The target is a type 11 methyltransferase from Desulfatibacillum.

Target sequence: MHRDIENNEAGIFNRCFGSRAGRIVEIGCGNGRLTCHLEKHAESVLGLDPCEADLDQARQCVGTAVQLAVGSGEAIPLENGACGAVVFTLSLHHQDSARALKEAARTLNAKERILVIEPKANTLGANLFAVIDDESHRYVIAEAAIQDSGLKVVDYGDVLIHWTFEDYNEMVEYIFGYYGLNPDPERESAMAALTGARKNDIPLIVEDETRFWLLEP

Starting minibinder sequence: MIILTIPKDLKGTIEIDGNIYEYDKEKLILKVKTKKGYEVSILLNPKQIKELDDGYIEIPLYFL

Backbone model:
Amino acid sequence: MHRDIENNEAGIFNRCFGSRAGRIVEIGCGNGRLTCHLEKHAESVLGLDPCEADLDQARQCVGTAVQLAVGSGEAIPLENGACGAVVFTLSLHHQDSARALKEAARTLNAKERILVIEPKANTLGANLFAVIDDESHRYVIAEAAIQDSGLKVVDYGDVLIHWTFEDYNEMVEYIFGYYGLNPDPERESAMAALTGARKNDIPLIVEDETRFWLLEP
Amino acid sequence: MIILTIPKDLKGTIEIDGNIYEYDKEKLILKVKTKKGYEVSILLNPKQIKELDDGYIEIPLYFL
């Protein structure tokens, strides 16, 4: 399985950061998938994620300018004005979004920026995951928190990405495995209906999208 | 960035410049309670840890 084999999400970093941004804080760094791309734009990266197991994987693949810590955006372990950017990588909706945005603004140097990258609802990829857990209400809450934050939106866009699976069975196993579940007939039937004629594709390509906001305090 | 110097086999905690450190060398996890009240568990990259000849290690810290 490969999410975003074209690395189109990493292109957001090129668009928003151009040159090196000093110290970047990544909120929700997971296993470091995007962290390795973000490093290229930073003198150092502090990556936060609540899942220690994911951070164990991340530290095996990130560079020496990356430091990883257990945490969330709700309590960033930095002093006021300590960083050149804060980046939420598919993570703002998983926490108290308003509190996390306030913490991000607190830790920024003057005139620096917050980048929020979020999943979009109603893509084929989003609908396949939503068979098990529909998170679209969390996306609405996170977007409302951005609008209500008092931060200025200075850039905004959508990015098309592709999931690449060896076949349909790998896709099903991956999505159930993401939630720690074994496949069951009712959910498999729903995923088959969503996949449609592509069910026999080798490789199976699933369209998805991400959305970003570049915010200024 | 600061450079933290602690024993590689540290038992319990150590206070340096108002910060309290606890090091788990088996997991490579550094727990920090900062003088300003932040508590954080840092998962260390083995490539960042410099062993010294005297039984100490040096660890770069990117937070303040």

All structures and binding effects here are computed rather than measured, and they could be mistaken.

We begin with M1Q, which is predicted to be equivalent to the starting design. The binder's Met1 only grazes the target's Arg23, and glutamine finds no lasting partner, so there seems to be little at stake. We keep the starting design.

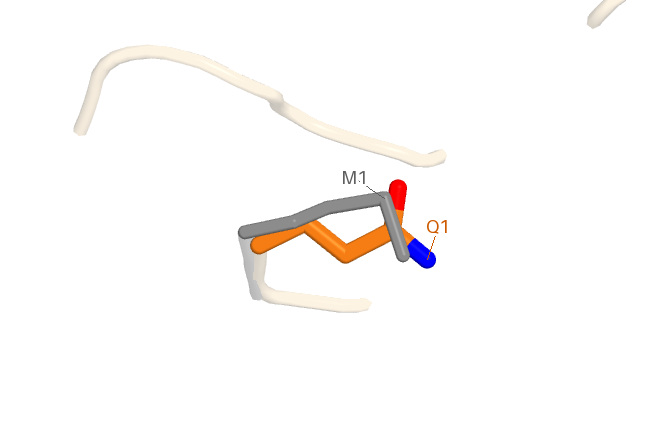
M1Q, with the old side chain in gray and the new one in orange; target residues, blue in these close-ups, are too distant to appear here. Each close-up shows one of several predicted models, with close polar atoms joined by dashes; the description keeps to bonds found in a majority of the models.

In the L43W variant, predicted recognition of the target is intact. Leu43 sits on a binder strand, forms a backbone hydrogen bond with the target's Leu68, and lies against Glu52, Leu55, Asp56 and Arg59 of a target helix. Tryptophan keeps all this, reaches the target's Leu68 and Val70, and hydrogen bonds to Asp56. But the binder's Ser41 and Ile42 lose their packing, which may cancel the gain. Leucine stays.

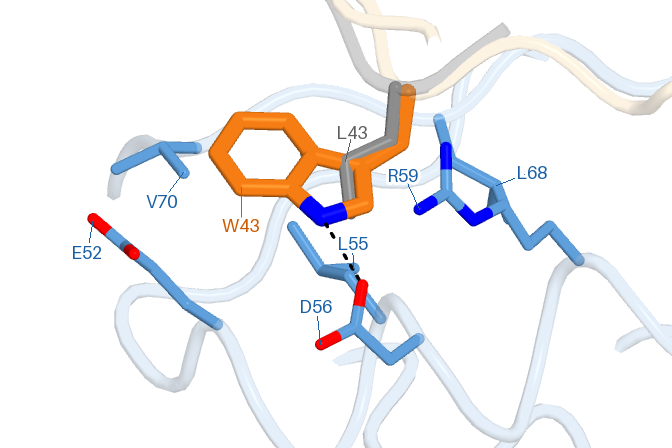
L43W beside target residues Glu52, Leu55, Asp56, Arg59, Leu68 and Val70.

If the binder takes on V40E, its engagement with the target is predicted to be preserved. Val40, on the same strand, rests on the target's Pro77. Glutamate holds that contact and adds a hydrogen bond to the target's Gln67, perhaps offsetting the cost of putting a charge there. We do not adopt it.

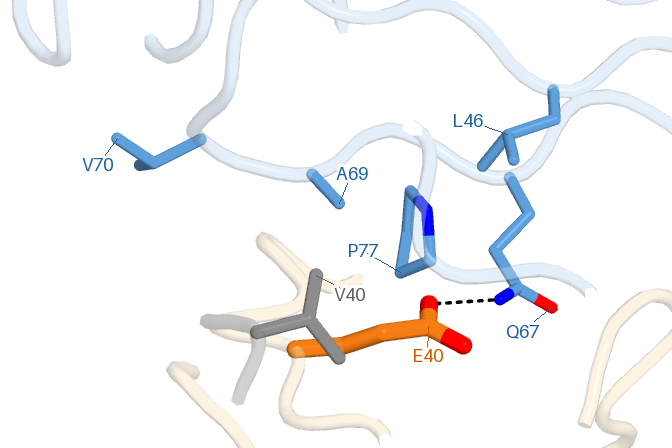
V40E with the target's Leu46, Gln67, Ala69, Val70 and Pro77.

There is reason to expect that L43E makes binding weaker than in the starting design. The backbone bond and the contact with the target's Leu55 survive, but a carboxylate now sits close to the target's acidic Glu52 and Asp56, where leucine packed without any charge. Repulsion and lost packing probably both contribute.

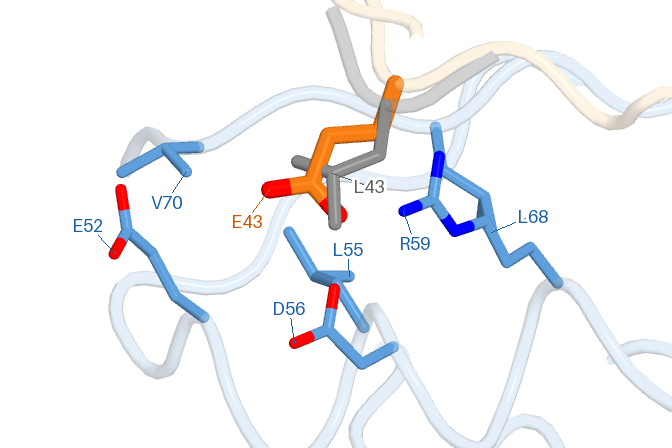
L43E among the target's Glu52, Leu55, Asp56 and Arg59.

L43A, set against the same starting design, is also computed to be worse. Alanine touches the target's Leu55 and Leu68 and retains the backbone bond, but it cannot reach Glu52, Asp56 or Arg59. With no new charge to blame, we can infer that bulk matters here, which fits tryptophan being tolerated. We stay with Leu43.

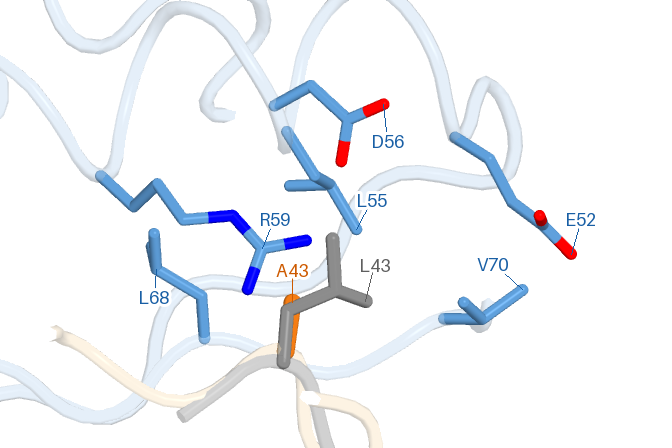
L43A facing the target's Glu52, Leu55, Asp56, Arg59 and Leu68.

In the I42A variant, modelled recognition holds steady. Ile42, next door on the binder strand, leans on the target's Gln67, whereas alanine just brushes the target's Leu68 and Ala69. That packing looks dispensable, though removing it brings no benefit.

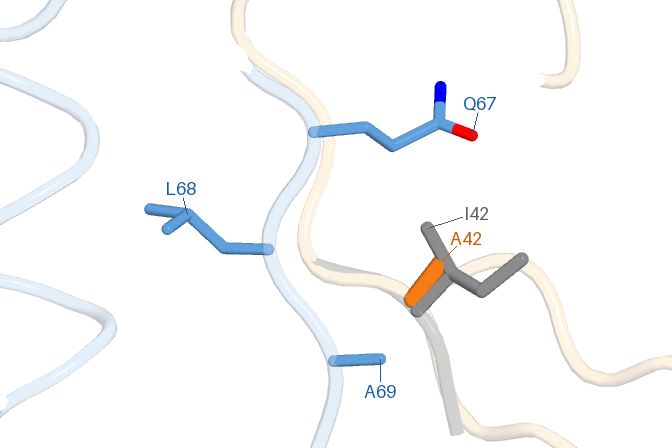
I42A near the target's Gln67, Leu68 and Ala69.

Give the binder I42L instead, and we again expect engagement to be preserved. Leucine meets the target's Gln67 as isoleucine does. Nearby, the binder's Ser41 lets go of the target's Val70, while its Tyr38 and Phe63 pick up contacts. The starting design remains the best design so far.

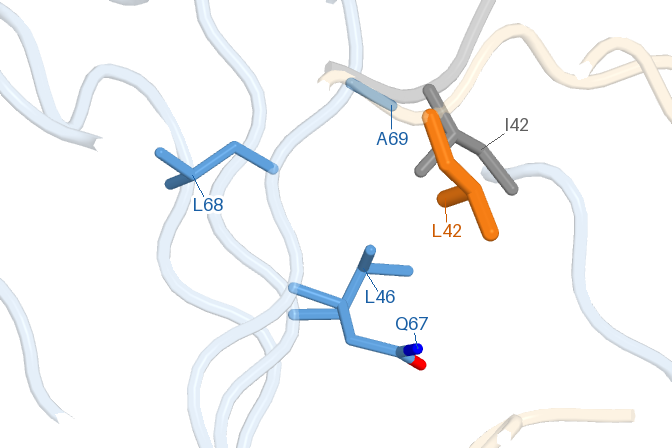
I42L with the target's Leu46, Gln67, Leu68 and Ala69.

With Y62P, there is reason to expect stronger binding. Tyr62, in a binder loop, lies across the target's Ser44, Ala65 and Gln67, hydrogen bonds to the Thr64 backbone, and uses its own backbone to bond with Arg23 and Gln67. Proline keeps the packing on Ala65 and Gln67, and its backbone bonds to Ser44 instead.

The neighbors shift too: the binder's Leu61 settles on the target's Gln67, and its Phe63 takes over the backbone bond to Arg23. Dropping the large ring may let this stretch seat more comfortably. Y62P becomes the best design so far.

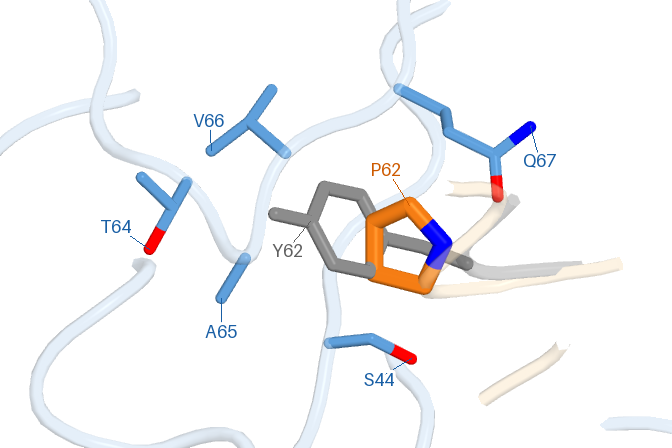
Y62P, with the old binder laid onto the new pose, beside the target's Ser44, Thr64, Ala65, Val66 and Gln67.

V40E, now compared with the Y62P design, is predicted to be worse. Glutamate still touches the target's Pro77 but makes no hydrogen bond to Gln67 this time, so its charge may go uncompensated. The binder's Pro62 also loses its hold on the target's Ser44 and Ala65. A substitution that is neutral in one background can be costly in another, and we keep Val40.

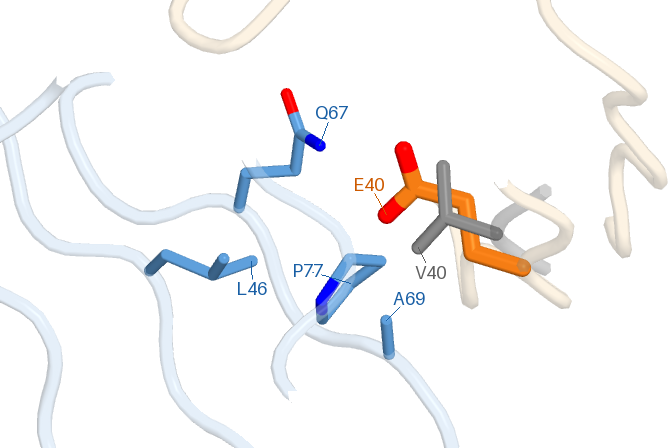
V40E in the Y62P background, with the target's Leu46, Gln67, Ala69 and Pro77.

In the P62I variant, computed recognition matches that of the best design so far. Isoleucine packs on the target's Ala65 and trades the backbone bond to Ser44 for bonds to Arg23 and Gln67. So proline's rigidity is probably not essential; what these two residues share is being nonpolar and smaller than tyrosine. Proline stays.

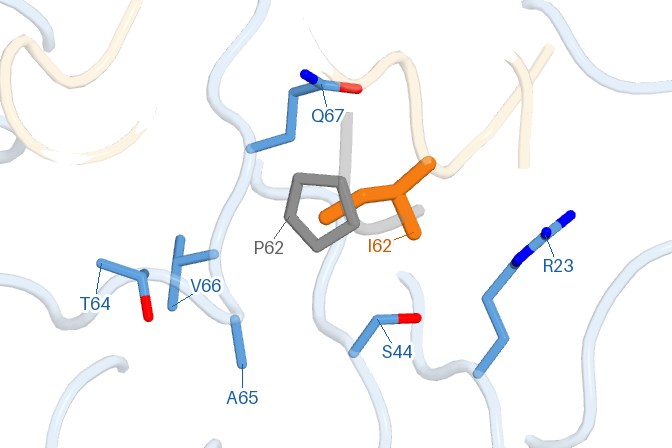
P62I beside the target's Arg23, Ser44, Ala65 and Gln67.

If the binder takes on S41K, its engagement is predicted to be enhanced. In the best design so far, Ser41 offers only a backbone hydrogen bond to the target's Val70. Lysine keeps that strand pairing, lays its hydrocarbon stem against Val70, and forms a salt bridge with the target's Glu52. A long, positive side chain plausibly suits a nonpolar spot with an acid just beyond it. We carry S41K/Y62P forward.

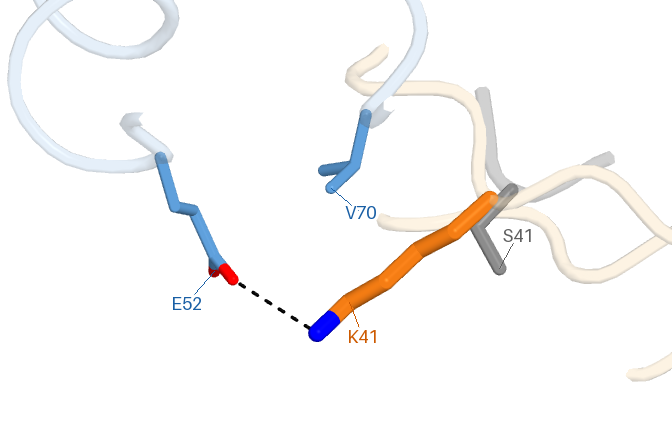
S41K with the target's Glu52 and Val70.

We have reason to expect that Q48N makes binding neither stronger nor weaker. Gln48, in a binder loop, touches the target's Thr64 and hydrogen bonds to its backbone. Asparagine, the same amide on a shorter stem, does both jobs, and we leave Gln48 in place.

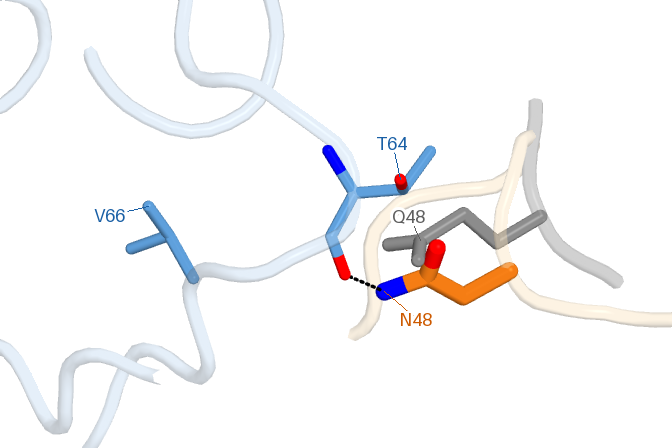
Q48N near the target's Thr64 and Val66.

L61H, against S41K/Y62P, comes out worse in the prediction. Leucine and histidine, on this binder strand, each make only glancing contact with the target's Gln67, so direct contacts do not explain the result. The binder's Phe63 does lose packing on the target's Arg23 and Ile24, which suggests an indirect effect. We keep Leu61.

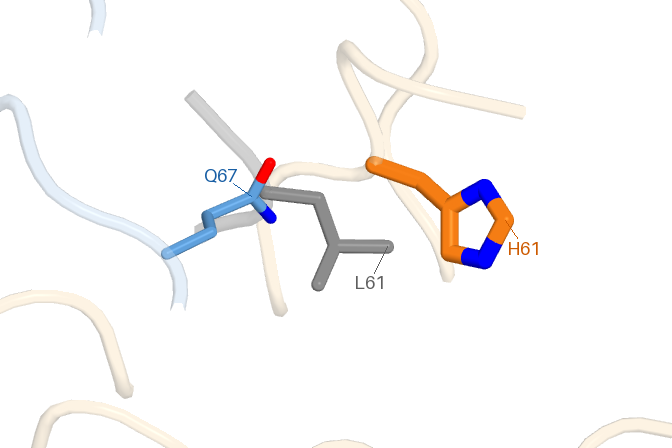
L61H next to the target's Gln67.

In the V40M variant, predicted recognition of the target is better. Methionine rests on the target's Pro77 just as valine does, and the binder's Tyr38 even loses a hydrogen bond to the target's Leu78 backbone. The contacts offer no clear explanation, though a longer, flexible, uncharged side chain may fit this surface more snugly. V40M/S41K/Y62P is now the best design so far.

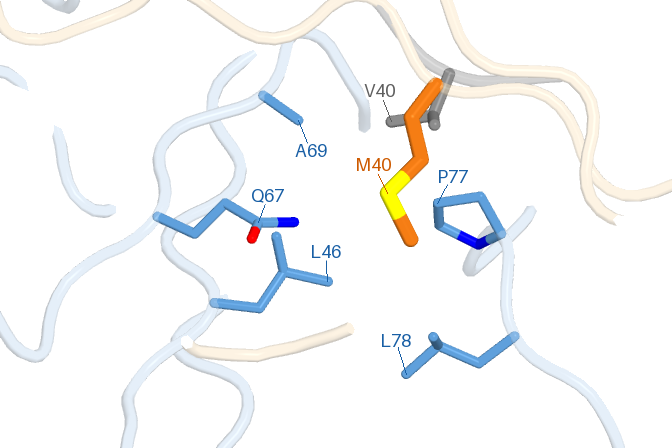
V40M with the target's Leu46, Gln67, Ala69, Pro77 and Leu78.

Should the binder take on Q48A, modelled engagement is preserved. In this background Gln48 simply packs on the target's Thr64, and alanine manages that as well. The amide appears optional, but with nothing gained we retain it.

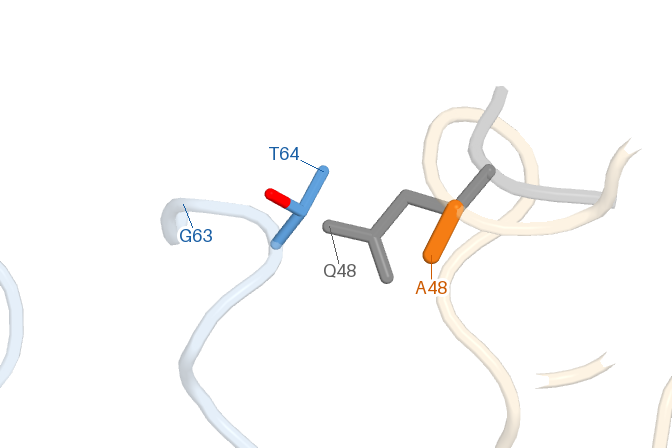
Q48A beside the target's Gly63 and Thr64.

For L61D, we expect much weaker binding than with the best design so far. Aspartate, like leucine, scarcely reaches the target's Gln67. Yet the binder's Pro62 loses its contacts with the target's Ser44 and Ala65, and Ile42 comes off Gln67, while new hydrogen bonds appear elsewhere.

Taken with histidine, this suggests that a nonpolar residue at 61 supports the binder's local shape, which a polar one disturbs and a charged one disturbs more. Leucine stays.

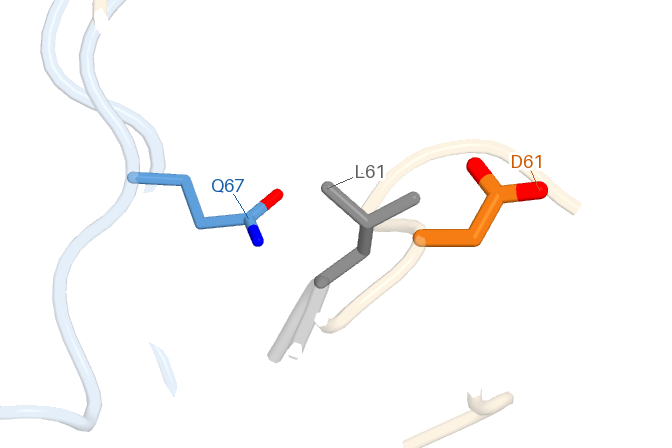
L61D next to the target's Gln67.

K47Q versus the best design so far is computed to be a tie. Lys47, in a binder loop, just skims the target's Gln60, and glutamine has no persistent contact. The positive charge seems to contribute little, and we leave the position unchanged.

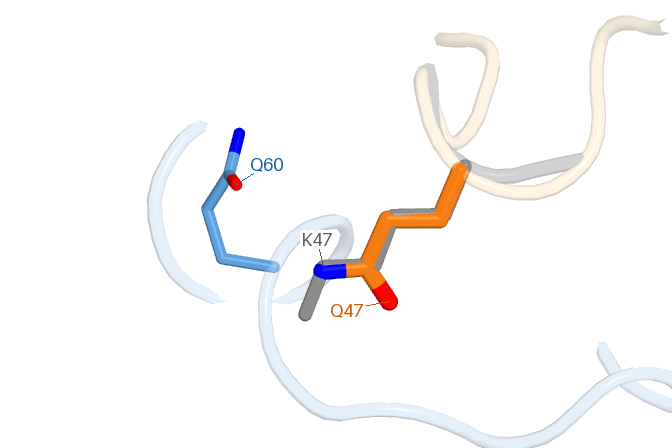
K47Q near the target's Gln60.

In the F63M variant, predicted recognition is poorer. The binder's Phe63 spreads over the target's Arg23, Val25, Ser44, Val45, Leu46, Gln67 and Leu78, with backbone hydrogen bonds to Arg23 and Gln67. Methionine loses Val25, Leu78 and both bonds, and neighboring Pro62 loses its bond to the target's Ser44. A broad, flat ring apparently fills this site better than a slender chain, so we keep phenylalanine.

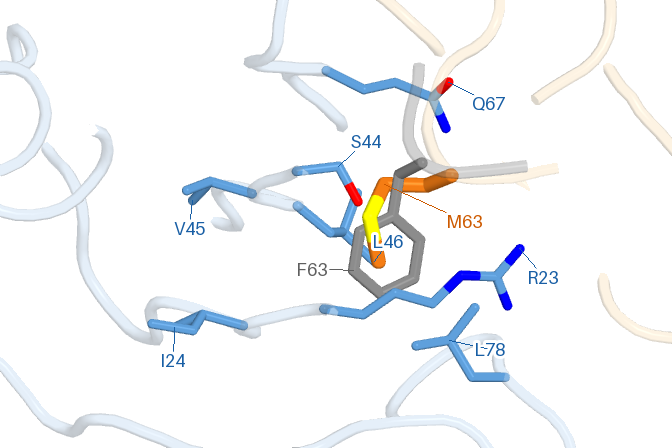
F63M among the target's Arg23, Ser44, Val45, Leu46, Gln67 and Leu78.

That leaves V40M/S41K/Y62P as the best design overall, predicted to bind far better than the start, with a confidently modelled interface.

Final sequence: MIILTIPKDLKGTIEIDGNIYEYDKEKLILKVKTKKGYEMKILLNPKQIKELDDGYIEIPLPFL

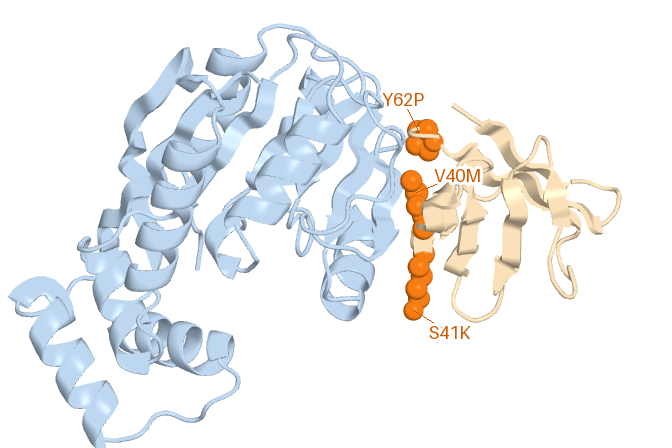
The final complex, with the target in pale blue, the binder in pale orange and the substituted side chains as orange spheres.

So what does this target want? The predictions favor a binder strand that pairs through the backbone of positions 41 and 43 with the target's Val70 and Leu68. Along it, they favor methionine at 40 over the target's Pro77, lysine at 41 reaching Glu52, and a bulky, uncharged residue at 43 against the helix bearing Leu55.

Near the binder's C-terminus, they favor leucine at 61, proline or isoleucine at 62, and phenylalanine at 63 across the target's sheet. The binder's Lys36 and Tyr38 near the target's Glu79, and the backbone bonds from Lys27, Leu28 and Leu44 to the target's Arg59, persist from start to finish, though their importance is untested. Binder positions 1, 42, 47 and 48 tolerate the substitutions tried.

The predictions argue against an acid or a very small residue at 43, glutamate at 40 once Pro62 is present, and methionine in place of the ring at 63. Above all, they argue against a polar or acidic residue at 61, even though that position hardly meets the target.